Biochemist: The target is a putative addiction module antidote protein from Slackia: MRTKFTSWDIQEYLKTEEDIADYLNAAIEENDPEFLQVALGDIARARGMMELSRQTGLSREHLYRALSKDGNPRIKTVEKILDALGVEMVFRKKSPKGKSADSVM

The starting nanobody, numbered sequentially, is: QVQLVESGGGLVQAEGSLRLSCLVSGDIQSVYFLGWYRQAPGKQREFVARIAFMEAAIYADSVRGRFTISKDNSKKTLYLQMGSLQPEDTAVYYCRLPGQDSYWGQGTQVTVSS

Computed backbone of the complex, before any changes:
């Protein structure tokens, strides 16, 4: 049995589409667009900027700018990146505040 | 199962410093990022800081410049260095591991006297 007591070696860990989706979903629940940018950047670096550049058709320079903490990529750019990563955006109804189970820790 | 255990809280005078620690243990399947949150009496829990795996850090505006989040992968420990503490920082501080099965520590009390 393999138990990853520390998966803090992010480059080996963020390689599967499932891991990528889990990270992005966890990041988006923080409701913090700056952090979502950081998470995308982590994933891109884990997969490799050269490989992502090849798959998206975007230059490495463009990817570094778009995925920086201060980047502001267009939605089309984000969609190209997500497609290359093997994940897609889906939308759900926003959860009501105040009475959700998440208000209990 | 995952456990998060905070330590380092206590009573400190205004303008003082504290360092909080959070030991992460158990069957960790994925650790994408970690964060600190706090809850003052009668208030909602609020975000303090979070750190991505590649160590980029994000802070709430109220603590930016005064608090520093960091981690030590070999010790599986998350830190919060708190400086220039003010009475408004008084709260229970929680370590959090976000994810589908979000995990929280039990909290450590920080009390800043004027």

Structural biologist: All structures and binding effects here are computed predictions, not laboratory measurements.

Biochemist: In your view, is G26N+M54Q a gain or a loss for binding?

Structural biologist: A predicted gain, so this mutant becomes the current lead. In the binder's CDR2, M54 rests against target I10, D42 and R45, whereas Q54 hydrogen-bonds with D42, including its backbone. An amide may suit that polar spot better. CDR1 position 26 only grazes the target either way, though neither edit is tested alone. Framework N73 also gains a backbone hydrogen bond with target W8.

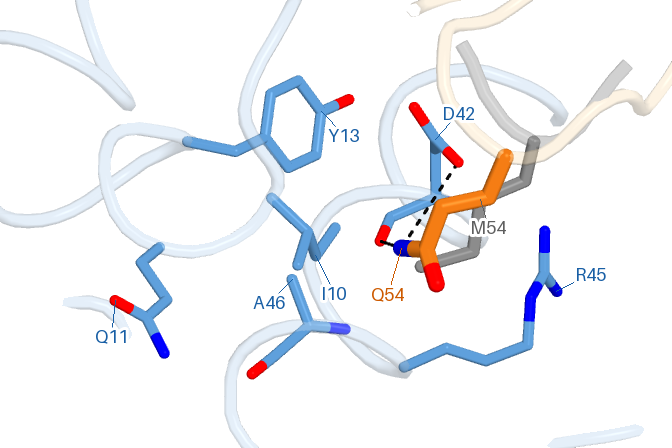
M54Q is shown with the old side chain gray, the new one orange, and target residues including I10, D42 and R45 blue. In every panel, a dashed line is a polar contact in that particular model; a bond that most other predictions lack is treated as absent in the text.

Biochemist: Any binding penalty from adding N26D+Y32F?

Structural biologist: None; it's a large predicted bonus, and this becomes the current lead. D26 makes no lasting contact. In CDR1, Y32 lies against target Y13, L14, D22 and Y23, while F32 settles against W8 and Y13. Losing the hydroxyl may favor that aromatic patch and reseat the loop: binder I28 and V31 now meet target Y13, with V31 adding a backbone hydrogen bond. D26 could still contribute.

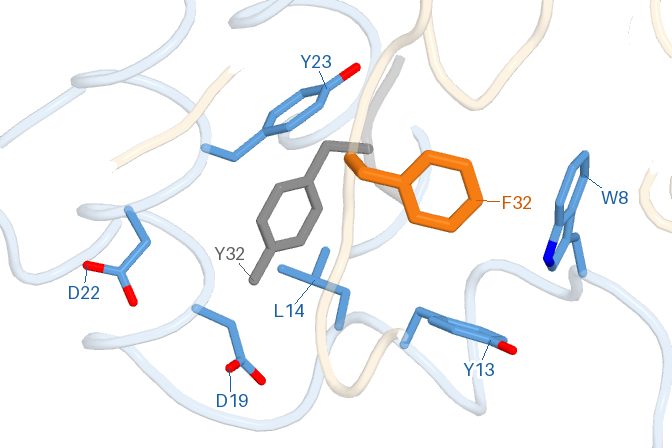
Y32F is shown with target W8, Y13, L14, D22 and Y23.

Biochemist: I'm considering ordering R50Y+F53Y. Does it bind better or worse than the current lead?

Structural biologist: Far worse, by prediction. In CDR2, R50 forms salt bridges with target E30 and D32, and F53 nestles among target W8, I10, Y13 and Y23. The mutant has no reliable pose, but it removes a charge and adds a hydroxyl to a largely hydrophobic contact.

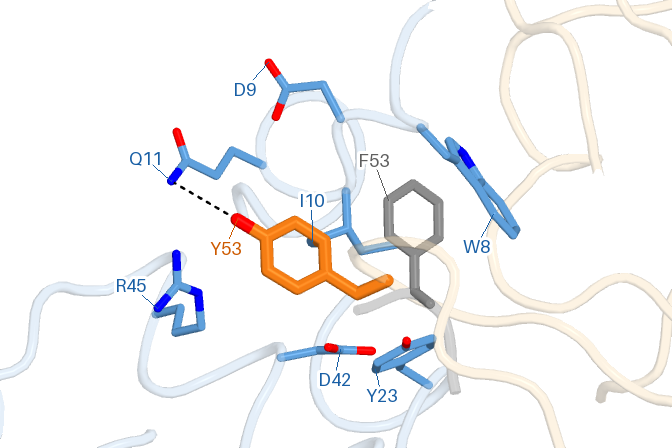
F53Y is shown with target W8, I10, Y23 and D42.

Biochemist: Is binding lower or higher after F32I+F53H?

Structural biologist: Predicted binding is much lower. Both binder phenylalanines touch target W8 and Y13. The new contacts are uncertain, but isoleucine lacks a ring and histidine is more polar, so both may suit those aromatics poorly.

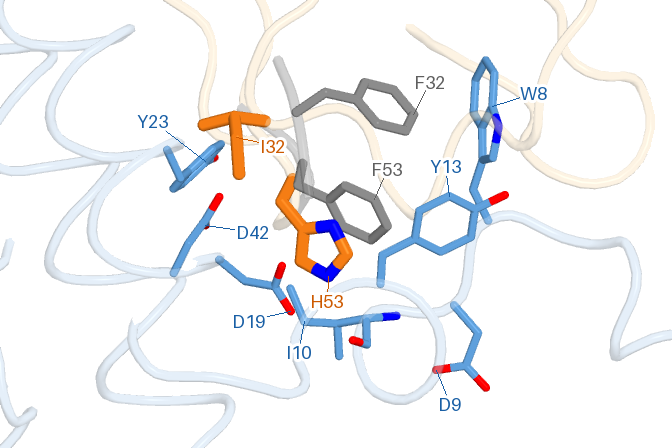
F32I+F53H is laid onto the current lead's pose beside target W8, Y13 and Y23.

Biochemist: With F33R+R50Y, would the complex be more or less stable?

Structural biologist: Far less stable, as modelled. CDR1's F33 covers target Y23, A26, A27, E30 and F35. No dependable arrangement emerges; I suspect arginine fits that mostly nonpolar surface badly, while Y50 cannot replace the salt bridges.

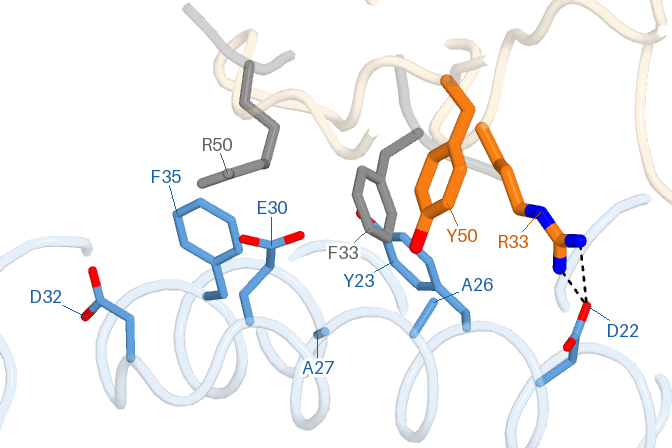
F33R+R50Y is shown with target Y23, E30, D32 and F35.

Biochemist: True or false: S30V+R50I binds less tightly than the current lead.

Structural biologist: True, with a large predicted drop. I50 still touches target F35 but forfeits both salt bridges. CDR1 position 30 moves from target D19 to Y13, and the binder repositions, losing the contacts its I28 and V31 make with Y13.

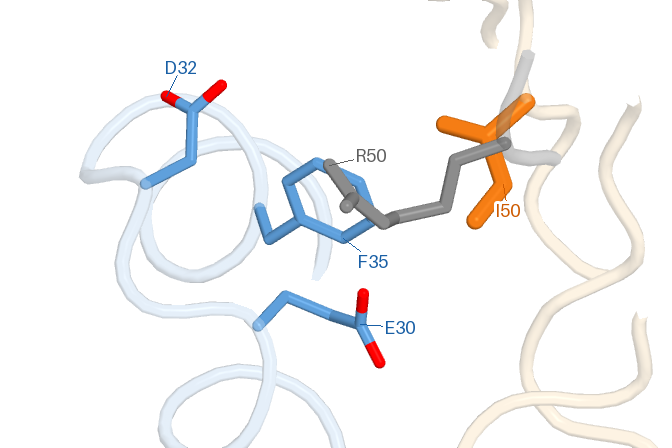
R50I is shown with target E30, D32 and F35.

Biochemist: Is V31L+P98D a gain or a loss?

Structural biologist: A large predicted loss. L31 keeps hydrophobic contacts but loses valine's backbone bond to target Y13. In CDR3, P98 rests on target E30, whereas D98 sits near target E29, where like charges probably repel. Binder R50 also loses its bridge to target D32.

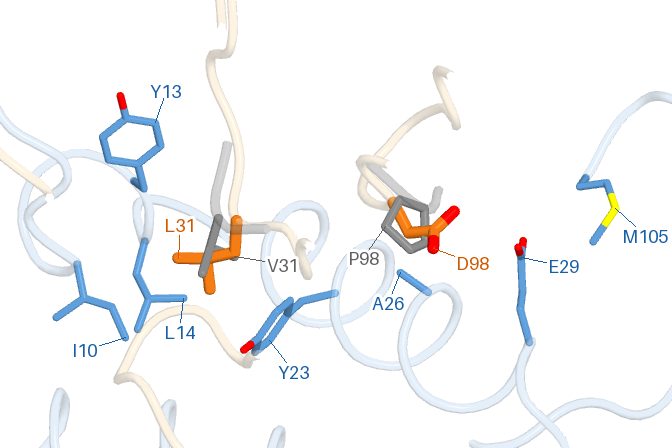
V31L+P98D is shown with target Y13, L14, Y23 and E29.

Biochemist: Any penalty from V31L+I51F?

Structural biologist: Yes, a heavy predicted penalty. Binder V31 fits against target Y13, L14, D19 and Y23, while CDR2's I51 only brushes target F35. Extra bulk might distort either loop, but the mutant's placement is too uncertain to tell.

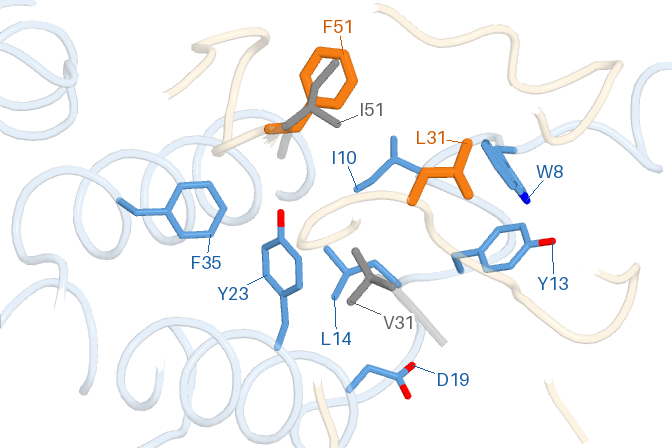
V31L+I51F is laid onto the current lead's pose beside target Y13, L14 and F35.

Biochemist: If I order A52V+F53L, should I expect better or worse binding?

Structural biologist: Expect much worse. CDR2's A52 sits against target F35, where valine may be crowded, and leucine lacks the flat face that F53 offers the target's aromatics. Without a trustworthy pose, both reasons are inferences.

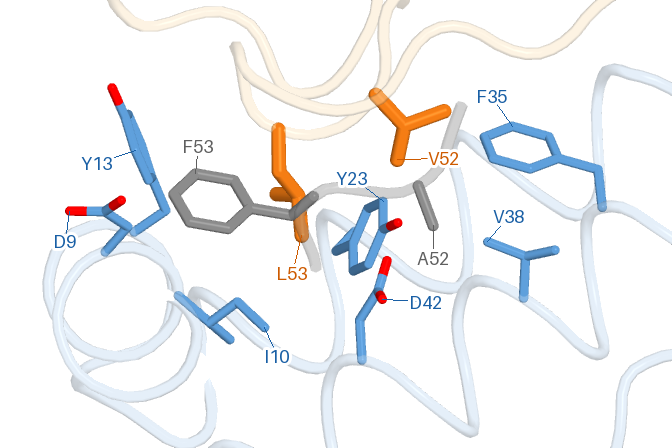
A52V+F53L is shown with target I10, Y13, Y23 and F35.

Biochemist: Does V31I+F53M leave binding lower or higher?

Structural biologist: Much lower in the prediction. I31 meets target W8 instead of valine's partners around Y13, and M53 retains only target W8 and I10. Binder Q54 also loses a backbone hydrogen bond to target D42. Hydrophobicity alone seems insufficient here.

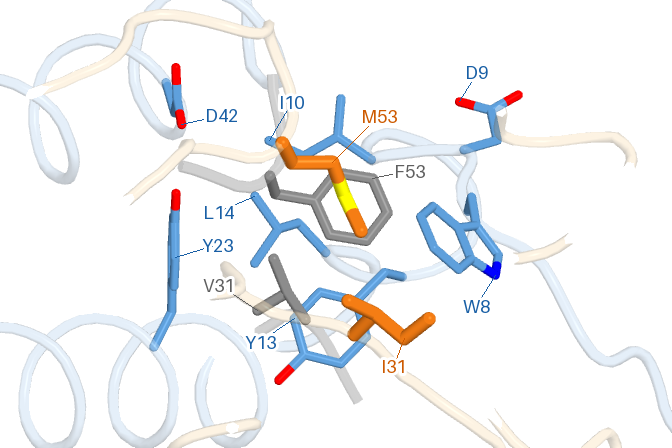
V31I+F53M is shown with target W8, I10, Y13 and D42.

Biochemist: Would S30G+R50K make the complex more or less stable?

Structural biologist: Far less stable, by prediction, with no clear pose. Lysine keeps the charge but may not span target E30 and D32 as arginine's broad guanidinium does. Glycine removes a side chain beside target D19 and could loosen CDR1.

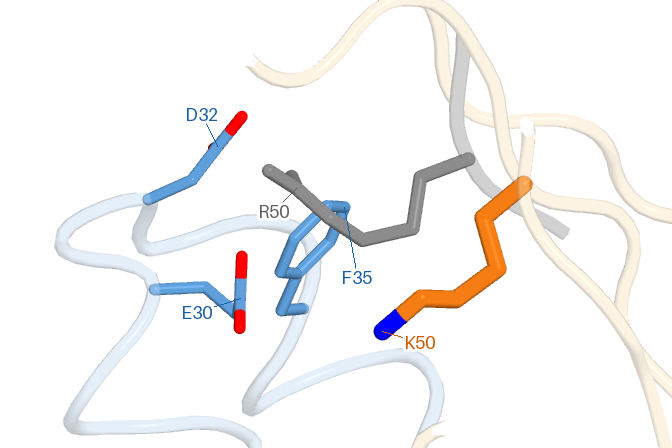
R50K is shown with target E30, D32 and F35.

Biochemist: True or false: S30D+I58H binds less tightly.

Structural biologist: True; modelled binding falls sharply. Binder S30 touches target D19, which could repel aspartate. CDR2's I58 leans on target E34, F35 and K69, where polar histidine may fit less well. The new contacts are unresolved.

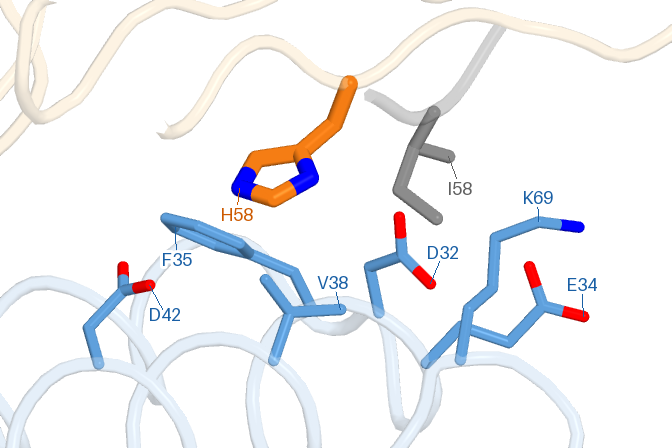
I58H is shown with target E34, F35 and K69.

Biochemist: Would you call S30H+F53P a gain or a loss?

Structural biologist: A large computed loss. Proline removes F53's ring and backbone NH, where the binder hydrogen-bonds with target Y23 and D42. Histidine adds bulk beside target D19. Either could matter, but the mutant cannot be placed reliably.

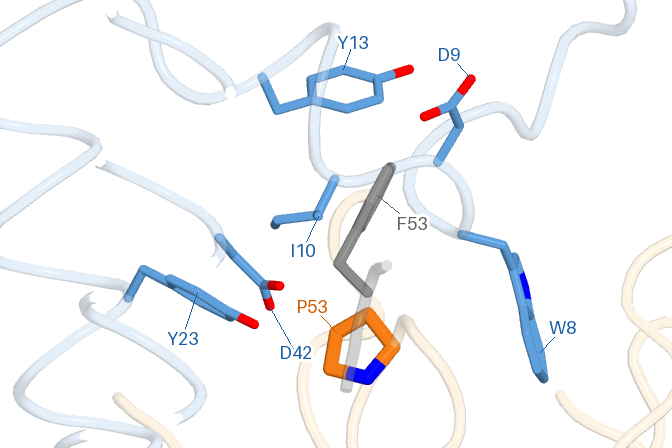
F53P is shown with target W8, Y13, Y23 and D42.

Biochemist: Does F33Y+A52F carry a binding penalty?

Structural biologist: Yes, a steep one is predicted. Binder F33 and A52 both press on target F35, so enlarging both may overfill a shared space. No convincing pose confirms that.

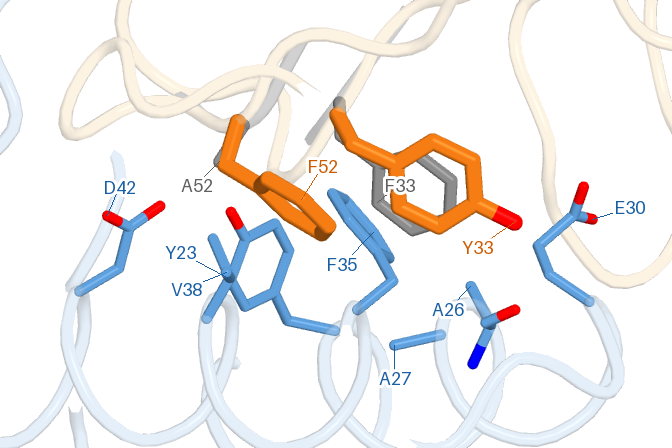
F33Y+A52F is laid onto the current lead's pose beside target Y23, F35 and V38.

Biochemist: Before I order R96V+G99A, does it bind better or worse?

Structural biologist: Far worse, as predicted. In CDR3, R96 forms a salt bridge with target E30, which valine cannot make. G99 hardly reaches target A26, though alanine might restrict the loop. The resulting geometry is uncertain.

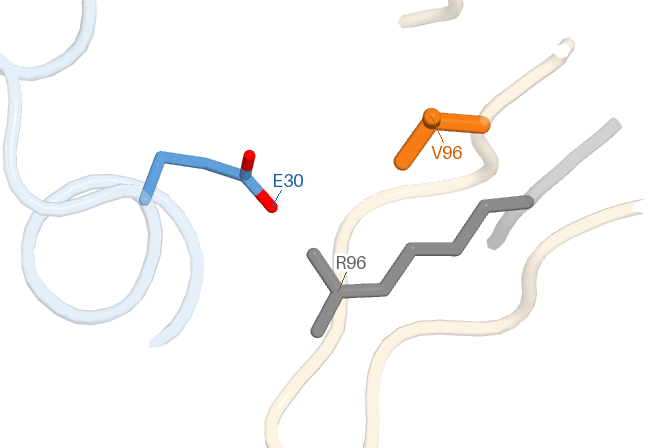
R96V is shown with target E30.

Biochemist: Is binding lower or higher with A56S+I58L?

Structural biologist: Computed binding is much lower. In CDR2, A56 touches target V38, while S56 hydrogen-bonds to target D42. L58 keeps target E34 and F35 but loses K69. The binder shifts, and its I28 and V31 release target Y13, which probably outweighs the new bond.

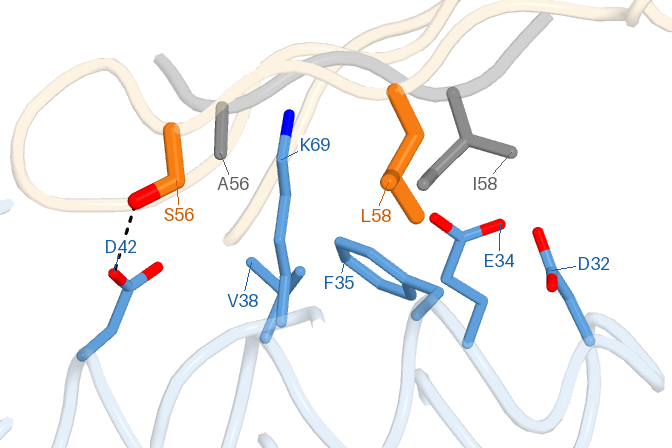
A56S+I58L is shown with target E34, F35, V38, D42 and K69.

Biochemist: If F33L+F53Y went in, would the complex be more or less stable?

Structural biologist: Much less stable in the model. Both binder rings contact target Y23. With no settled pose, I can only infer that leucine covers less surface and tyrosine's hydroxyl is hard to accommodate.

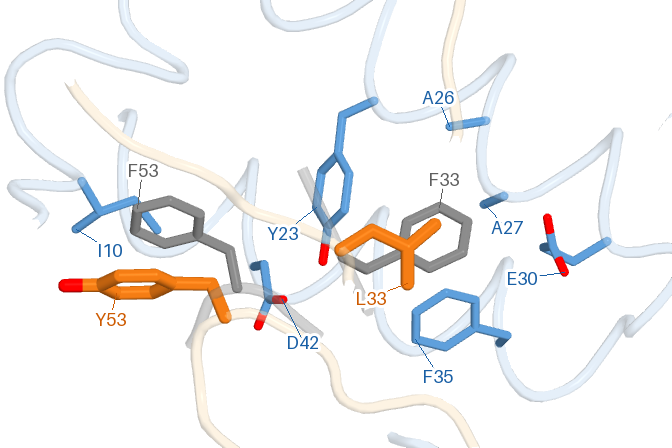
F33L+F53Y is shown with target I10, Y23, F35 and D42.

Biochemist: True or false: R50L+Q54R weakens binding.

Structural biologist: True, and the predicted drop is large. Binder Q54 hydrogen-bonds with target D42. Arginine could in principle pair with that acid, but no credible pose supports this, and L50 cannot form the bridges to target E30 and D32.

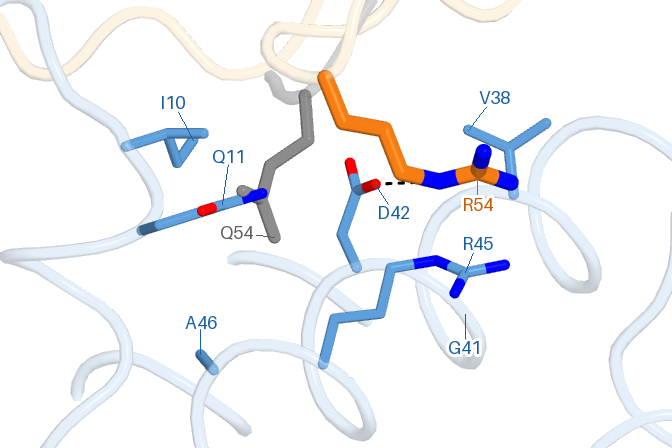
Q54R is shown with target I10, D42 and R45.

Biochemist: Is F32N+I58Y a gain or a loss?

Structural biologist: A large predicted loss. Asparagine removes the ring lying against target W8 and Y13, while tyrosine may be too bulky for I58's place beside target E34 and F35. Where this mutant sits is unclear.

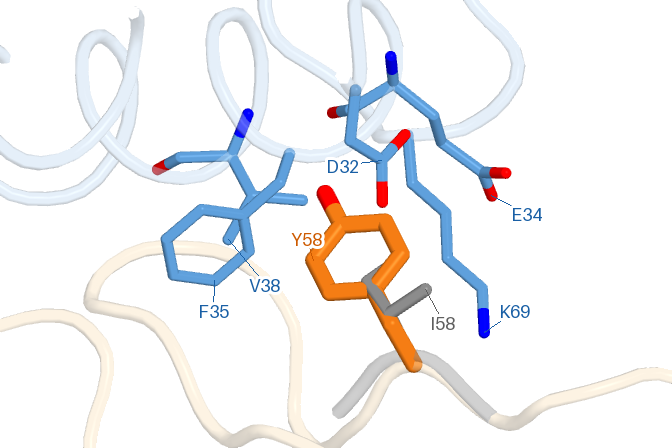
I58Y is laid onto the current lead's pose beside target E34, F35 and K69.

Biochemist: Which design comes out best overall?

Structural biologist: The one carrying G26D+Y32F+M54Q, predicted to bind far better than the start, with a confidently modelled interface: QVQLVESGGGLVQAEGSLRLSCLVSDDIQSVFFLGWYRQAPGKQREFVARIAFQEAAIYADSVRGRFTISKDNSKKTLYLQMGSLQPEDTAVYYCRLPGQDSYWGQGTQVTVSS

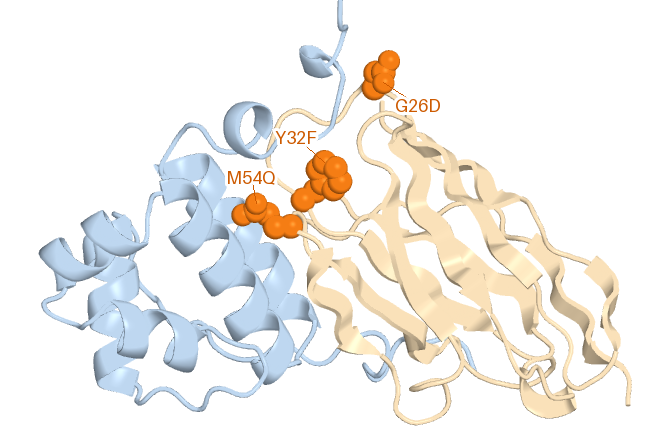
The final complex is shown with the target pale blue, the binder pale orange, and the G26D, Y32F and M54Q side chains as orange spheres.

Biochemist: What does this target want from a binder?

Structural biologist: The predictions favor phenylalanine at binder positions 32, 33 and 53, against the target's aromatic W8, Y13, Y23 and F35. They favor arginine at 50 and 96 for the acidic patch around target E30, and glutamine at 54 for target D42. Binder V31 holds target Y13 through its backbone, small A52 and A56 and aliphatic I58 line the target helix bearing F35 and V38, and framework residues surround target W8.

They argue against removing those rings or arginines, adding bulk at binder 31 or 52, and placing acids near target D19 or E29. Even conservative swaps can accompany large predicted losses. Every mutant carries two edits, however, so each position's preference remains an inference.